# Exploring a nanobody interface with a PadR domain

The target is a PadR-family transcription regulator N-terminal domain from Candidatus Bathyarchaeota. The site is largely helical, with neighbouring loop and strand residues. The binder is a 118-residue nanobody.

Target sequence: MENKFVRQIRRRLVKNFLDTIFLSELKKNQPQSAYALMNLVHRKFGFLISAGTVYALLYSMERKELVKGEISENKRIYRLTKKGKETIDIILKTKEEILQYAKTVF

Starting nanobody: QVQLQESGGGLVQAGGSLRLSCAASGTINDDYFMGWYRQAPGKERELVAGIIGPDNTDYADSVKSRFTISRDNAKNTVYLQMNSLKPEDTAVYYCAATNVDDLDLEYWGQGTQVTVSS

Predicted structure:
């Protein structure tokens, strides 16, 4: 059984990296709806996030020009922009540096 | 801090219309996702309609074309126009707000009952 403090830390990591998680998932499979991304978080990480959180985050990412939403078959779907693809590619390339920085935190 | 108050619920016959209002105590701007949710007895709460920014809207398939979400920023109010109501639309309807800059902050109204009789 996983310790409750470790589970809480995992939840905090996922929530704080949702934008990176969404960029990474869209790189693998696009377009996707907000509902599909919400369900992916549940399947992959084992906890639920609210619809409001997902929609607010996607809007913020759209304003940062990382994703673009459009209507298809009466649903709003999202794709990476060029900037979004470049952003996630950089993040994935520097993953080891990010992990080393985390070691200095604790 | 945002406080939300729903109004406009009630009893209506199938085929009828209702307009729900969600008044906010603080300024609601384009930096909030505003959603209408509903929960029928024995069912999970589901998002019915959402609006963020000036014109980004989305709807559950079950209410598509019958329900319209809108906002009036001057009145700090979000509306849900519900047309062609069906008995399966019977539920408690909740308004909720999520700030795009702090995704852990989600505010909920108390809910308003909508009952659609056959």
């Amino acid at each position: 059984m996983e310790n409750k403090f470790v589970r809480q830390i995992r939840r905090r990591l996922v929530k704080n990296f949702l934008d990176t998680i969404f960029l990474s998932e869209l790189k693998k499979n696009q377009p996707q709806s907000a509902y599909a991304l919400m369900n992916l978080v549940h399947r992959k990480f084992g906890f639920l996030i609210s619809a409001g959180t997902v929609y607010a985050l996607l809007y913020s990412m759209e304003r940062k020009e990382l994703v673009k939403g459009e209507i298809s078959e009466n649903k709003r779907i999202y794709r990476l922009t060029k900037k979004g693809k470049e952003t996630i590619d950089i993040i994935l390339k520097t993953k080891e540096e990010i992990l080393q920085y985390a070691k200095t935190v604790f | 801090q945002v406080q939300l108050q729903e109004s406009g619920g009630g009893l209506v016959q199938a085929g009828g219309s209702l307009r729900l209002s969600c008044a906010a105590s603080g300024t609601i701007n384009d930096d909030y996702f505003m959603g209408w949710y509903r929960q029928a007895p024995g069912k999970e709460r589901e998002l019915v309609a959402g609006i963020i920014g000036p014109d980004n809207t989305d709807y559950a398939d079950s209410v598509k074309s019958r329900f319209t979400i809108s906002r009036d920023n001057a009145k700090n109010t979000v509306y849900l126009q519900m047309n062609s109501l069906k008995p399966e639309d019977t539920a408690v309807y909740y308004c909720a707000a999520t700030n795009v800059d702090d995704l852990d902050l989600e505010y909920w109204g108390q809910g308003t009952q909508v009952t659609v009789s056959s």

Numbering runs sequentially along each chain, without an antibody scheme. All structures and binding changes here are computed by a model, not measured. Each design mutates the reference, the best nanobody so far, and is compared with it.

## Design 1

Problem: In CDR3, Leu103 packs against target Thr53, Ala56 and Leu57, its backbone hydrogen-bonding to Thr53, while Glu106 hydrogen-bonds to target Ser50. What follows from p.Leu103Asn and p.Glu106His?

Solution: The pair is predicted to impair binding severely, and no reliable pose emerges. Losing a hydrophobic contact and a charged hydrogen-bond acceptor could both matter.

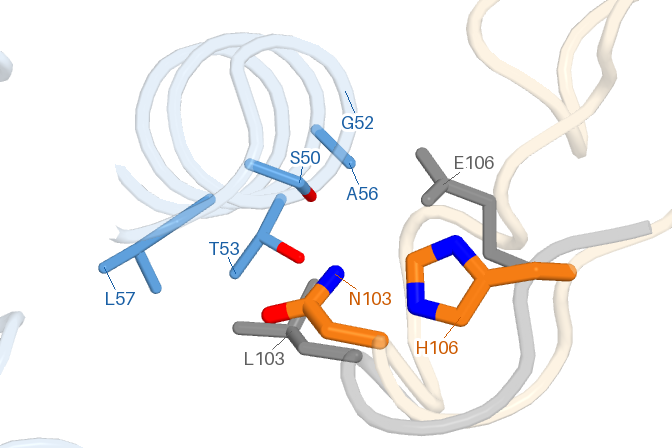
Mutations p.Leu103Asn and p.Glu106His near target Ser50, Thr53 and Leu57, with old side chains gray, new ones orange and target residues blue. Throughout, dashed lines are the polar contacts of just the one model drawn; the text follows the consensus of the predictions, so the two can differ.

## Design 2

Problem: CDR1's Asp30 grazes target Tyr59, and Glu106 bonds to target Ser50. How do p.Asp30Leu and p.Glu106Leu fare?

Solution: The predicted effect is strongly negative, with the pose uncertain. Leucine's side chain cannot hydrogen-bond, making position 106 the likelier culprit.

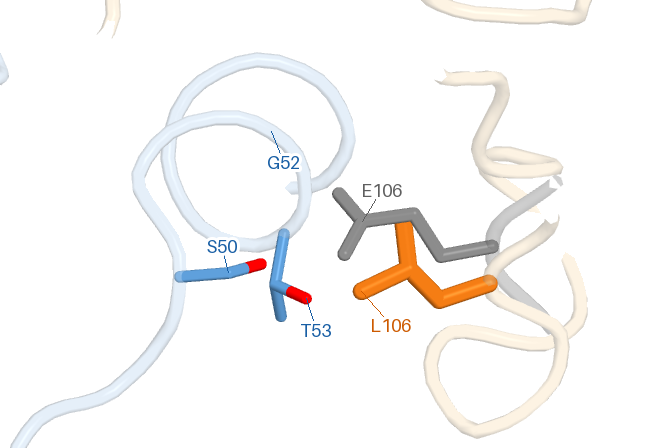
Mutation p.Glu106Leu near target Ser50, Gly52 and Thr53.

## Design 3

Problem: CDR1's Phe33 covers target Gly52, Tyr55 and Ala56; CDR2's Asn56 packs and hydrogen-bonds with target Arg76. What about p.Phe33Gln with p.Asn56Ser?

Solution: The modelled interaction gets much weaker, and its geometry is unclear. Small target residues like glycine and alanine leave a flat patch that probably suits a ring better than an amide.

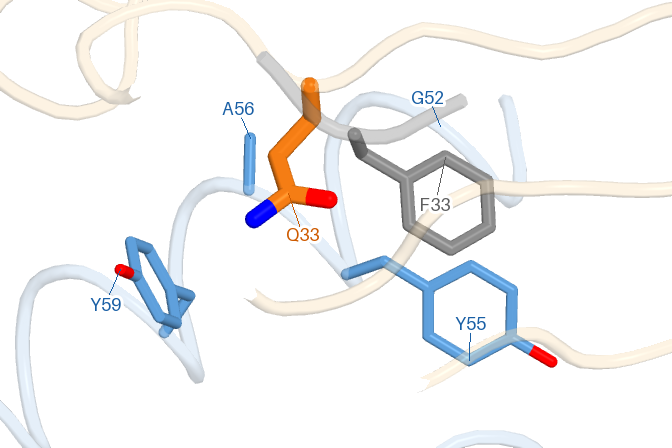
Mutation p.Phe33Gln near target Gly52, Tyr55 and Ala56.

## Design 4

Problem: Phe33 and Leu103 flank target Ala56. What do p.Phe33Asp and p.Leu103Ile do?

Solution: They are predicted to be very harmful, leaving no trustworthy pose. Burying aspartate's charge is probably costlier than reshaping leucine, though neither mutation is isolated.

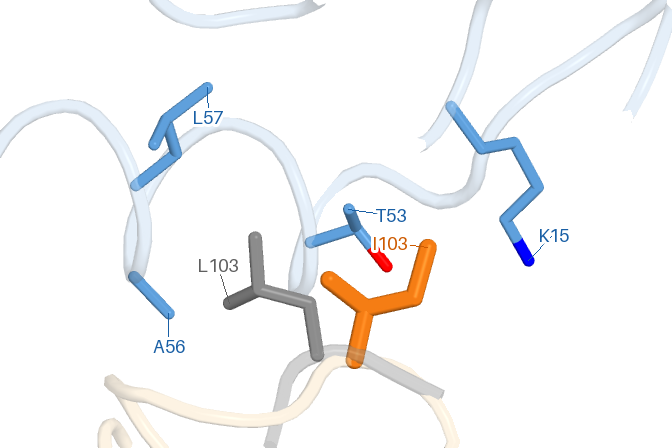
Mutation p.Leu103Ile, overlaid on the reference pose, near target Thr53, Ala56 and Leu57.

## Design 5

Problem: Phe33 lies over target Gly52, Tyr55 and Ala56, while CDR2's Gly53 skims target Tyr59. How does the model treat p.Phe33Thr with p.Gly53Ala?

Solution: The predicted effect is again sharply negative, and the nanobody cannot be placed reliably. Threonine may be too small to replace the ring.

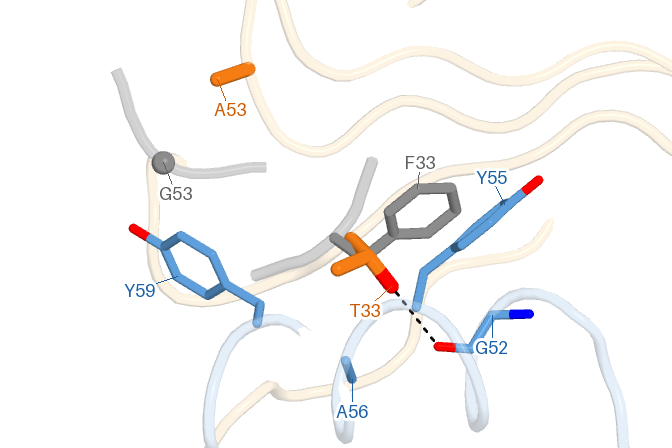
Mutations p.Phe33Thr and p.Gly53Ala near target Gly52, Tyr55, Ala56 and Tyr59.

## Design 6

Problem: CDR2's Ile52 touches target Ala56 and Tyr59; Leu103 touches target Thr53, Ala56 and Leu57. What happens with p.Ile52Pro and p.Leu103Gly?

Solution: The modelled interaction gets far weaker, with no dependable pose. Proline may distort CDR2, while glycine removes a packing side chain altogether.

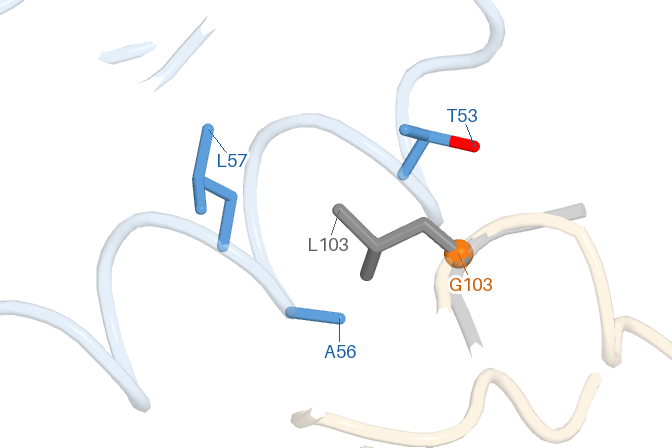
Mutation p.Leu103Gly near target Thr53, Ala56 and Leu57.

## Design 7

Problem: Gly53 brushes target Tyr59, and CDR3's Asp104 forms a salt bridge with target Lys15. What comes of p.Gly53Tyr and p.Asp104Tyr?

Solution: They are predicted to impair binding. Tyr53 adds little, whereas Tyr104 packs against target Arg12, Lys15 and Asn16, hydrogen-bonding to Asn16 and the Arg12 backbone. Apparently this cannot repay two lost salt bridges: Asp104's, and framework Asp61's with target Lys75.

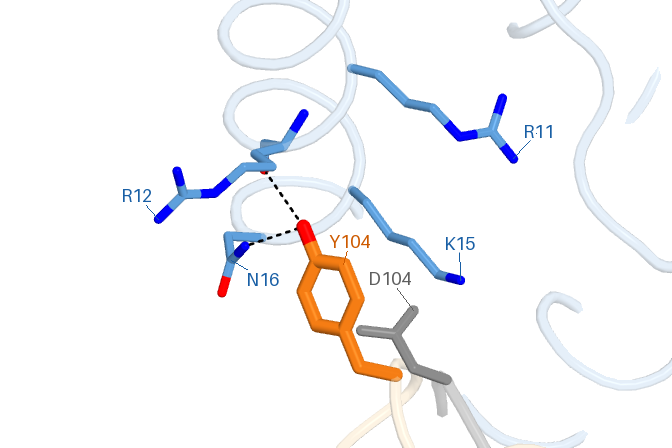
Mutation p.Asp104Tyr near target Arg12, Lys15 and Asn16.

## Design 8

Problem: In CDR3, Thr98 rests against target Gly52, and Asp101 just reaches target Arg63. What is the effect of p.Thr98Ile with p.Asp101Arg?

Solution: The combination is predicted to be harmful, and the pose is doubtful. Arginine may repel target Arg63, and isoleucine may crowd a tight spot.

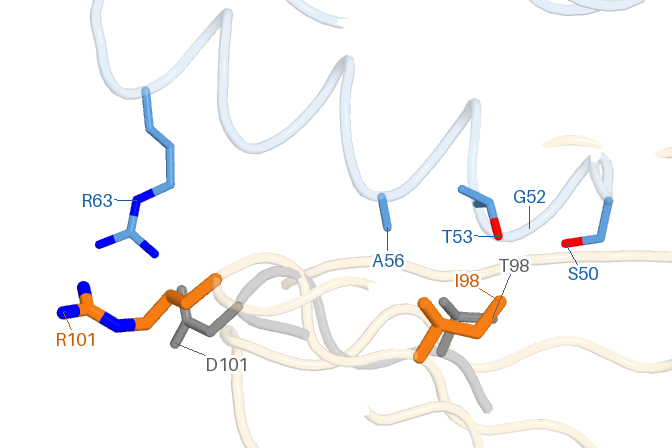
Mutations p.Thr98Ile and p.Asp101Arg near target Gly52, Thr53 and Arg63.

## Design 9

Problem: Asn56 packs and hydrogen-bonds with target Arg76, and Thr98 touches target Gly52. Where do p.Asn56Leu and p.Thr98Asn lead?

Solution: The pair is predicted to improve binding and becomes the reference. Leu56 keeps only the packing, while Asn98 adds a hydrogen bond to target Thr53, a plausible source of the gain. Nanobody Val100 also reaches target Tyr59.

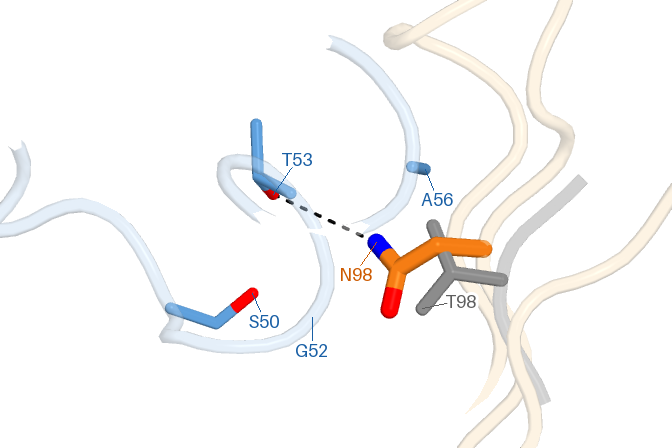
Mutation p.Thr98Asn near target Ser50, Gly52 and Thr53.

## Design 10

Problem: Asn98 bonds to target Thr53, and Asp104 pairs with target Lys15. What about p.Asn98His and p.Asp104Arg?

Solution: The predicted effect is negative. His98 touches target Gly52 but loses the hydrogen bond, Arg104 finds no stable partner, and Glu106 releases target Ser50. Both crowding and the charge reversal may contribute.

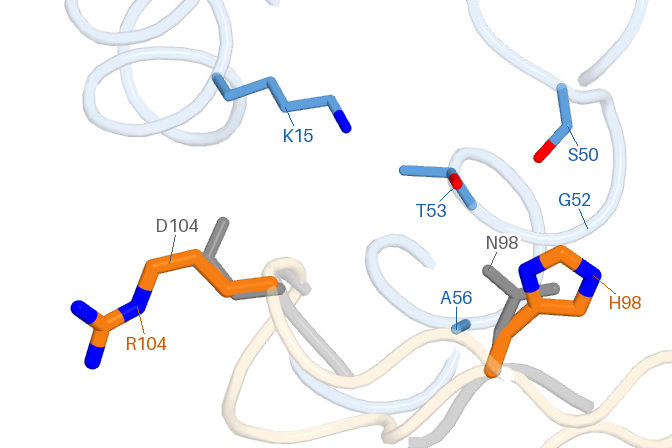
Mutations p.Asn98His and p.Asp104Arg near target Lys15, Gly52 and Thr53.

## Design 11

Problem: Gly53 hardly meets target Tyr59, and Leu56 leans on target Arg76. How do p.Gly53His and p.Leu56Arg fare?

Solution: The modelled interaction gets stronger, and both mutations enter the reference. Both new residues pack against target Tyr59. Arg56 also forms a salt bridge with target Glu62, and Asp101 gains one with target Arg63. Together these seem to outweigh Arg56's closeness to the like-charged target Arg76.

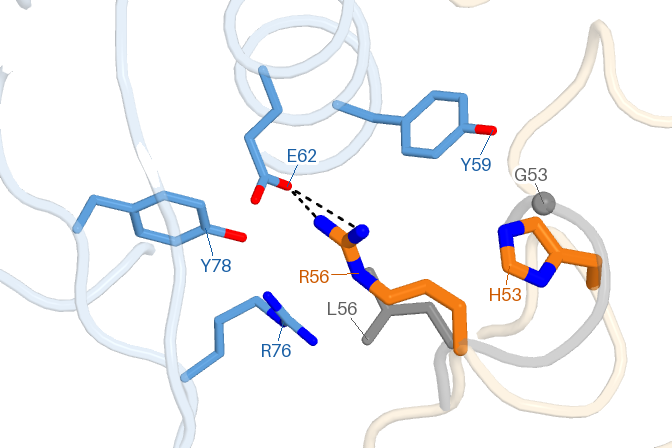
Mutations p.Leu56Arg and p.Gly53His near target Tyr59, Glu62 and Arg76.

## Design 12

Problem: Arg56 pairs with target Glu62, and Glu106 now bonds to target Ser50 and Thr53. What follows from p.Arg56Asp and p.Glu106Leu?

Solution: They are predicted to be very harmful, yielding no credible pose. Aspartate may repel target Glu62, but leucine at 106 also featured in design 2 and could explain much of the loss.

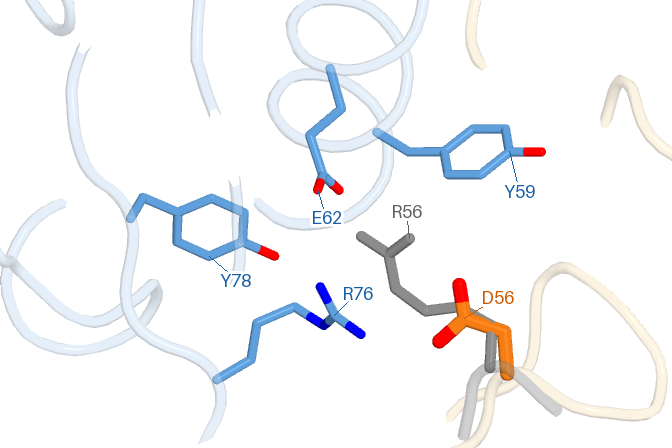
Mutation p.Arg56Asp, overlaid on the reference pose, near target Tyr59, Glu62 and Arg76.

## Design 13

Problem: Arg56 contacts target Tyr59, Glu62 and Arg76. CDR3's Val100 packs against target Ala56 and Tyr59, its backbone bonding to target Ser60. What do p.Arg56Tyr and p.Val100Leu change?

Solution: The pair is predicted to be harmless, and the reference stays. Both retain their packing. Tyr56 hydrogen-bonds to target Glu62 and Tyr78, perhaps offsetting the lost salt bridge and the lost bonds to target Ser60 and Thr53.

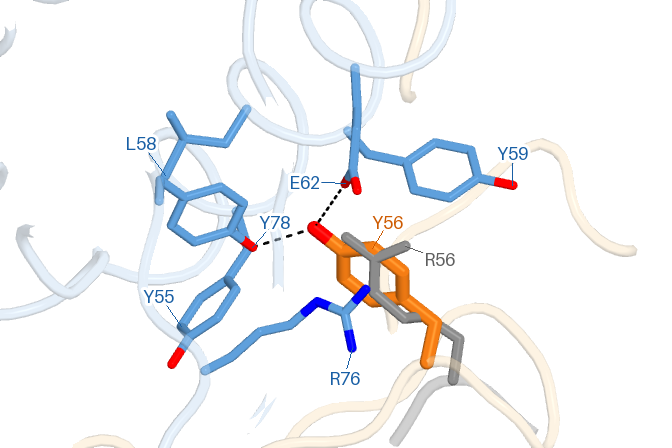
Mutation p.Arg56Tyr near target Tyr59, Glu62, Arg76 and Tyr78.

## Design 14

Problem: Phe33 covers target Gly52, Tyr55 and Ala56; Leu103 meets target Thr53 and Leu57. What happens with p.Phe33Trp and p.Leu103Phe?

Solution: The predicted effect is neutral, so neither is kept. Trp33 covers the same patch, and Phe103 retains target Leu57 but not Thr53. Both positions appear to tolerate large hydrophobic rings.

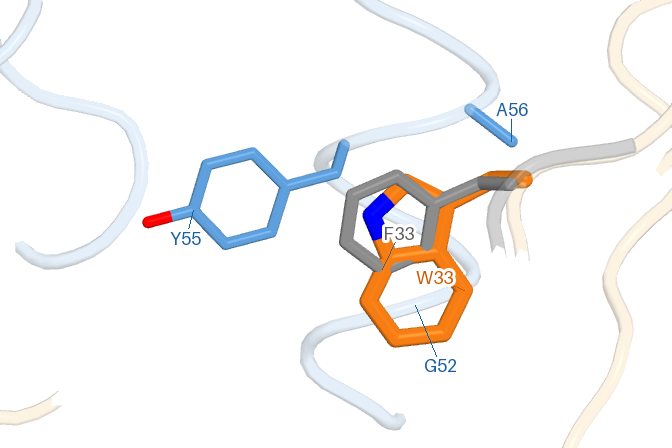
Mutation p.Phe33Trp near target Gly52, Tyr55 and Ala56.

## Design 15

Problem: Ile52 packs against target Tyr59. What does p.Ile52Phe do?

Solution: The modelled interaction is essentially unchanged, as is the reference. Phe52 additionally reaches target Tyr55 and Ala56, but His53 loses its packing on target Tyr59, suggesting an even trade. Target Arg63 switches partners from Asp101 to CDR1's Asp31.

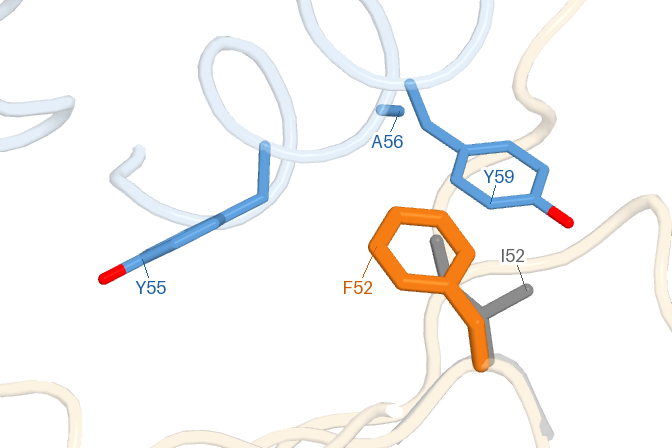
Mutation p.Ile52Phe near target Tyr55, Ala56 and Tyr59.

## Design 16

Problem: Ile52 and Val100 both touch target Tyr59, with Val100 also contacting target Ala56 and Ser60. How about p.Ile52Pro with p.Val100Gly?

Solution: They are predicted to impair binding greatly. Pro52 still meets target Tyr59, but Gly100 only skims the helix. Framework Leu47 and CDR2's Asp58 lose packing on target Ala51 and Tyr55, respectively. New polar contacts elsewhere apparently cannot compensate.

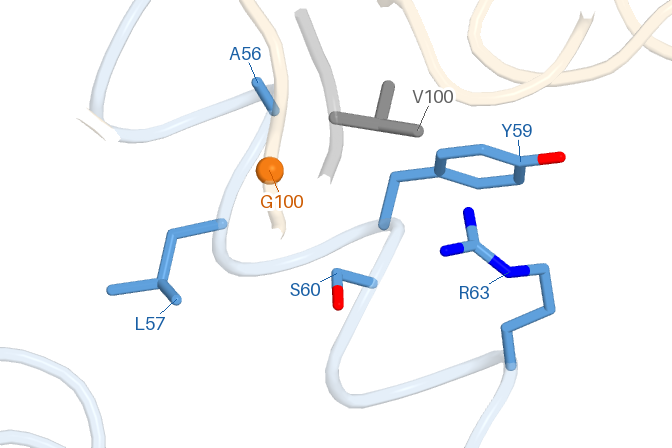
Mutation p.Val100Gly near target Ala56, Tyr59 and Ser60.

## Design 17

Problem: His53 packs against target Tyr59, and Asn98 contacts target Gly52 and Thr53. What comes of p.His53Asn and p.Asn98Tyr?

Solution: The predicted effect is strongly negative. Asn53 scarcely reaches target Tyr59. Tyr98 packs against target Gly52 and Thr53 and bonds to target Ser50, but Glu106 loses both its hydrogen bonds, possibly displaced by the ring.

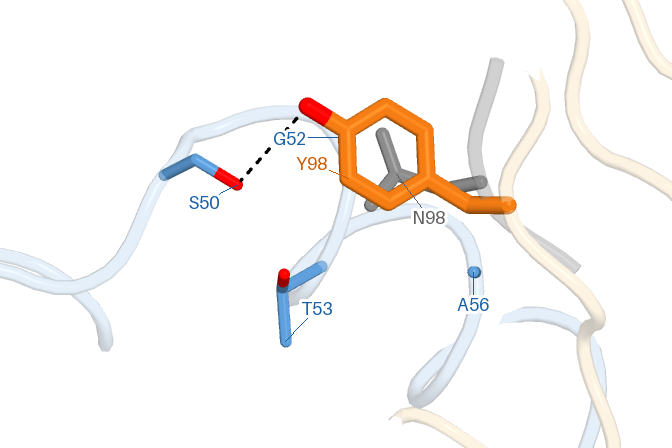
Mutation p.Asn98Tyr near target Ser50, Gly52 and Thr53.

## Design 18

Problem: CDR2's Asp58 packs and hydrogen-bonds with target Tyr55. How does p.Asp58Tyr fare?

Solution: It is predicted to be helpful and joins the reference. Tyr58 keeps the packing without the hydrogen bond, so the contacts alone do not explain the gain. A ring may suit this aromatic neighbour better than a partly buried charge.

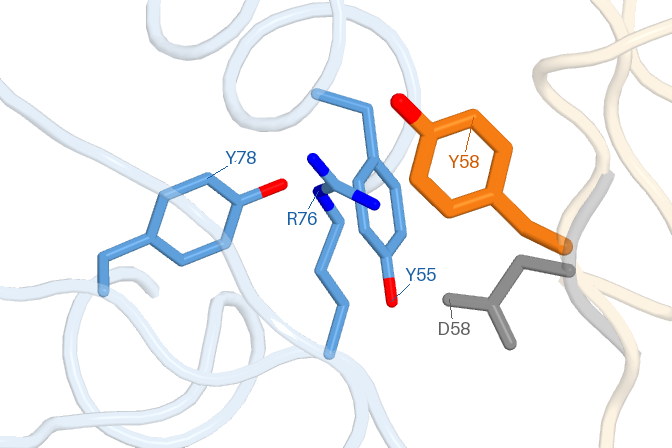
Mutation p.Asp58Tyr near target Tyr55, Arg76 and Tyr78.

## Design 19

Problem: Phe33 sits over target Gly52, Tyr55 and Ala56. What is the effect of p.Phe33Pro?

Solution: The modelled interaction gets far weaker, with no convincing pose. This single mutation suggests the aromatic ring matters, although proline may also strain the backbone.

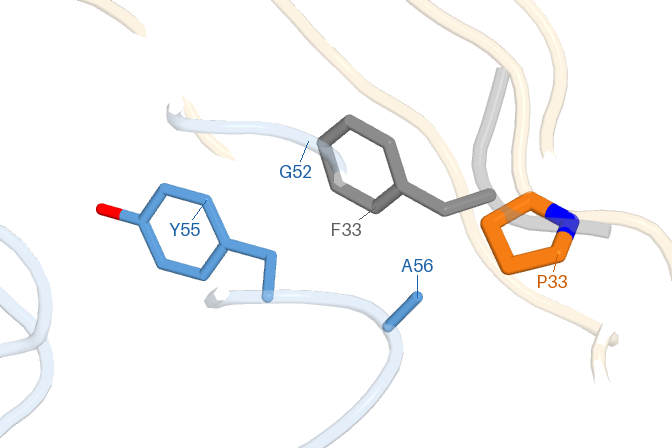
Mutation p.Phe33Pro, overlaid on the reference pose, near target Gly52, Tyr55 and Ala56.

## The resulting nanobody

Design 18 is the best overall, carrying p.Gly53His, p.Asn56Arg, p.Asp58Tyr and p.Thr98Asn. It is predicted to bind far better than the start, though confidence in its interface is moderate.

Final sequence: QVQLQESGGGLVQAGGSLRLSCAASGTINDDYFMGWYRQAPGKERELVAGIIHPDRTYYADSVKSRFTISRDNAKNTVYLQMNSLKPEDTAVYYCAANNVDDLDLEYWGQGTQVTVSS

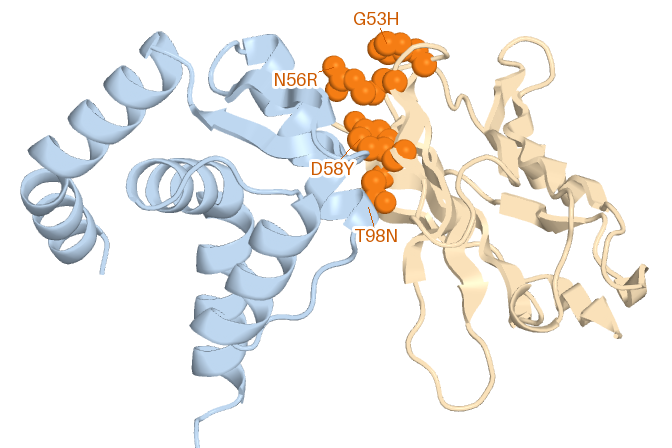
The final complex, with the target pale blue, the nanobody pale orange and changed side chains as orange spheres.

## What this target wants

The predictions favor hydrophobic cover along the target helix from Ala51 to Tyr59. On the nanobody, that means an aromatic at 33, tyrosine at 58, and nonpolar side chains at 47, 52, 100 and 103. Histidine at 53 and arginine or tyrosine at 56 extend the contact over target Tyr59, with position 56 reaching target Glu62.

Around this core, they favor compact Asn98 and acidic Glu106 beside target Ser50 and Thr53, and aspartates at 101 and 104 facing target Arg63 and Lys15.

They disfavor non-aromatic residues at 33, proline at 52, glycine at 100 or 103, bulk at 98, and replacing the acids at 101, 104 or 106. Most of these lessons rest on paired mutations; only the preferences at 33 and 58, and the tolerance of phenylalanine at 52, have single-mutation support.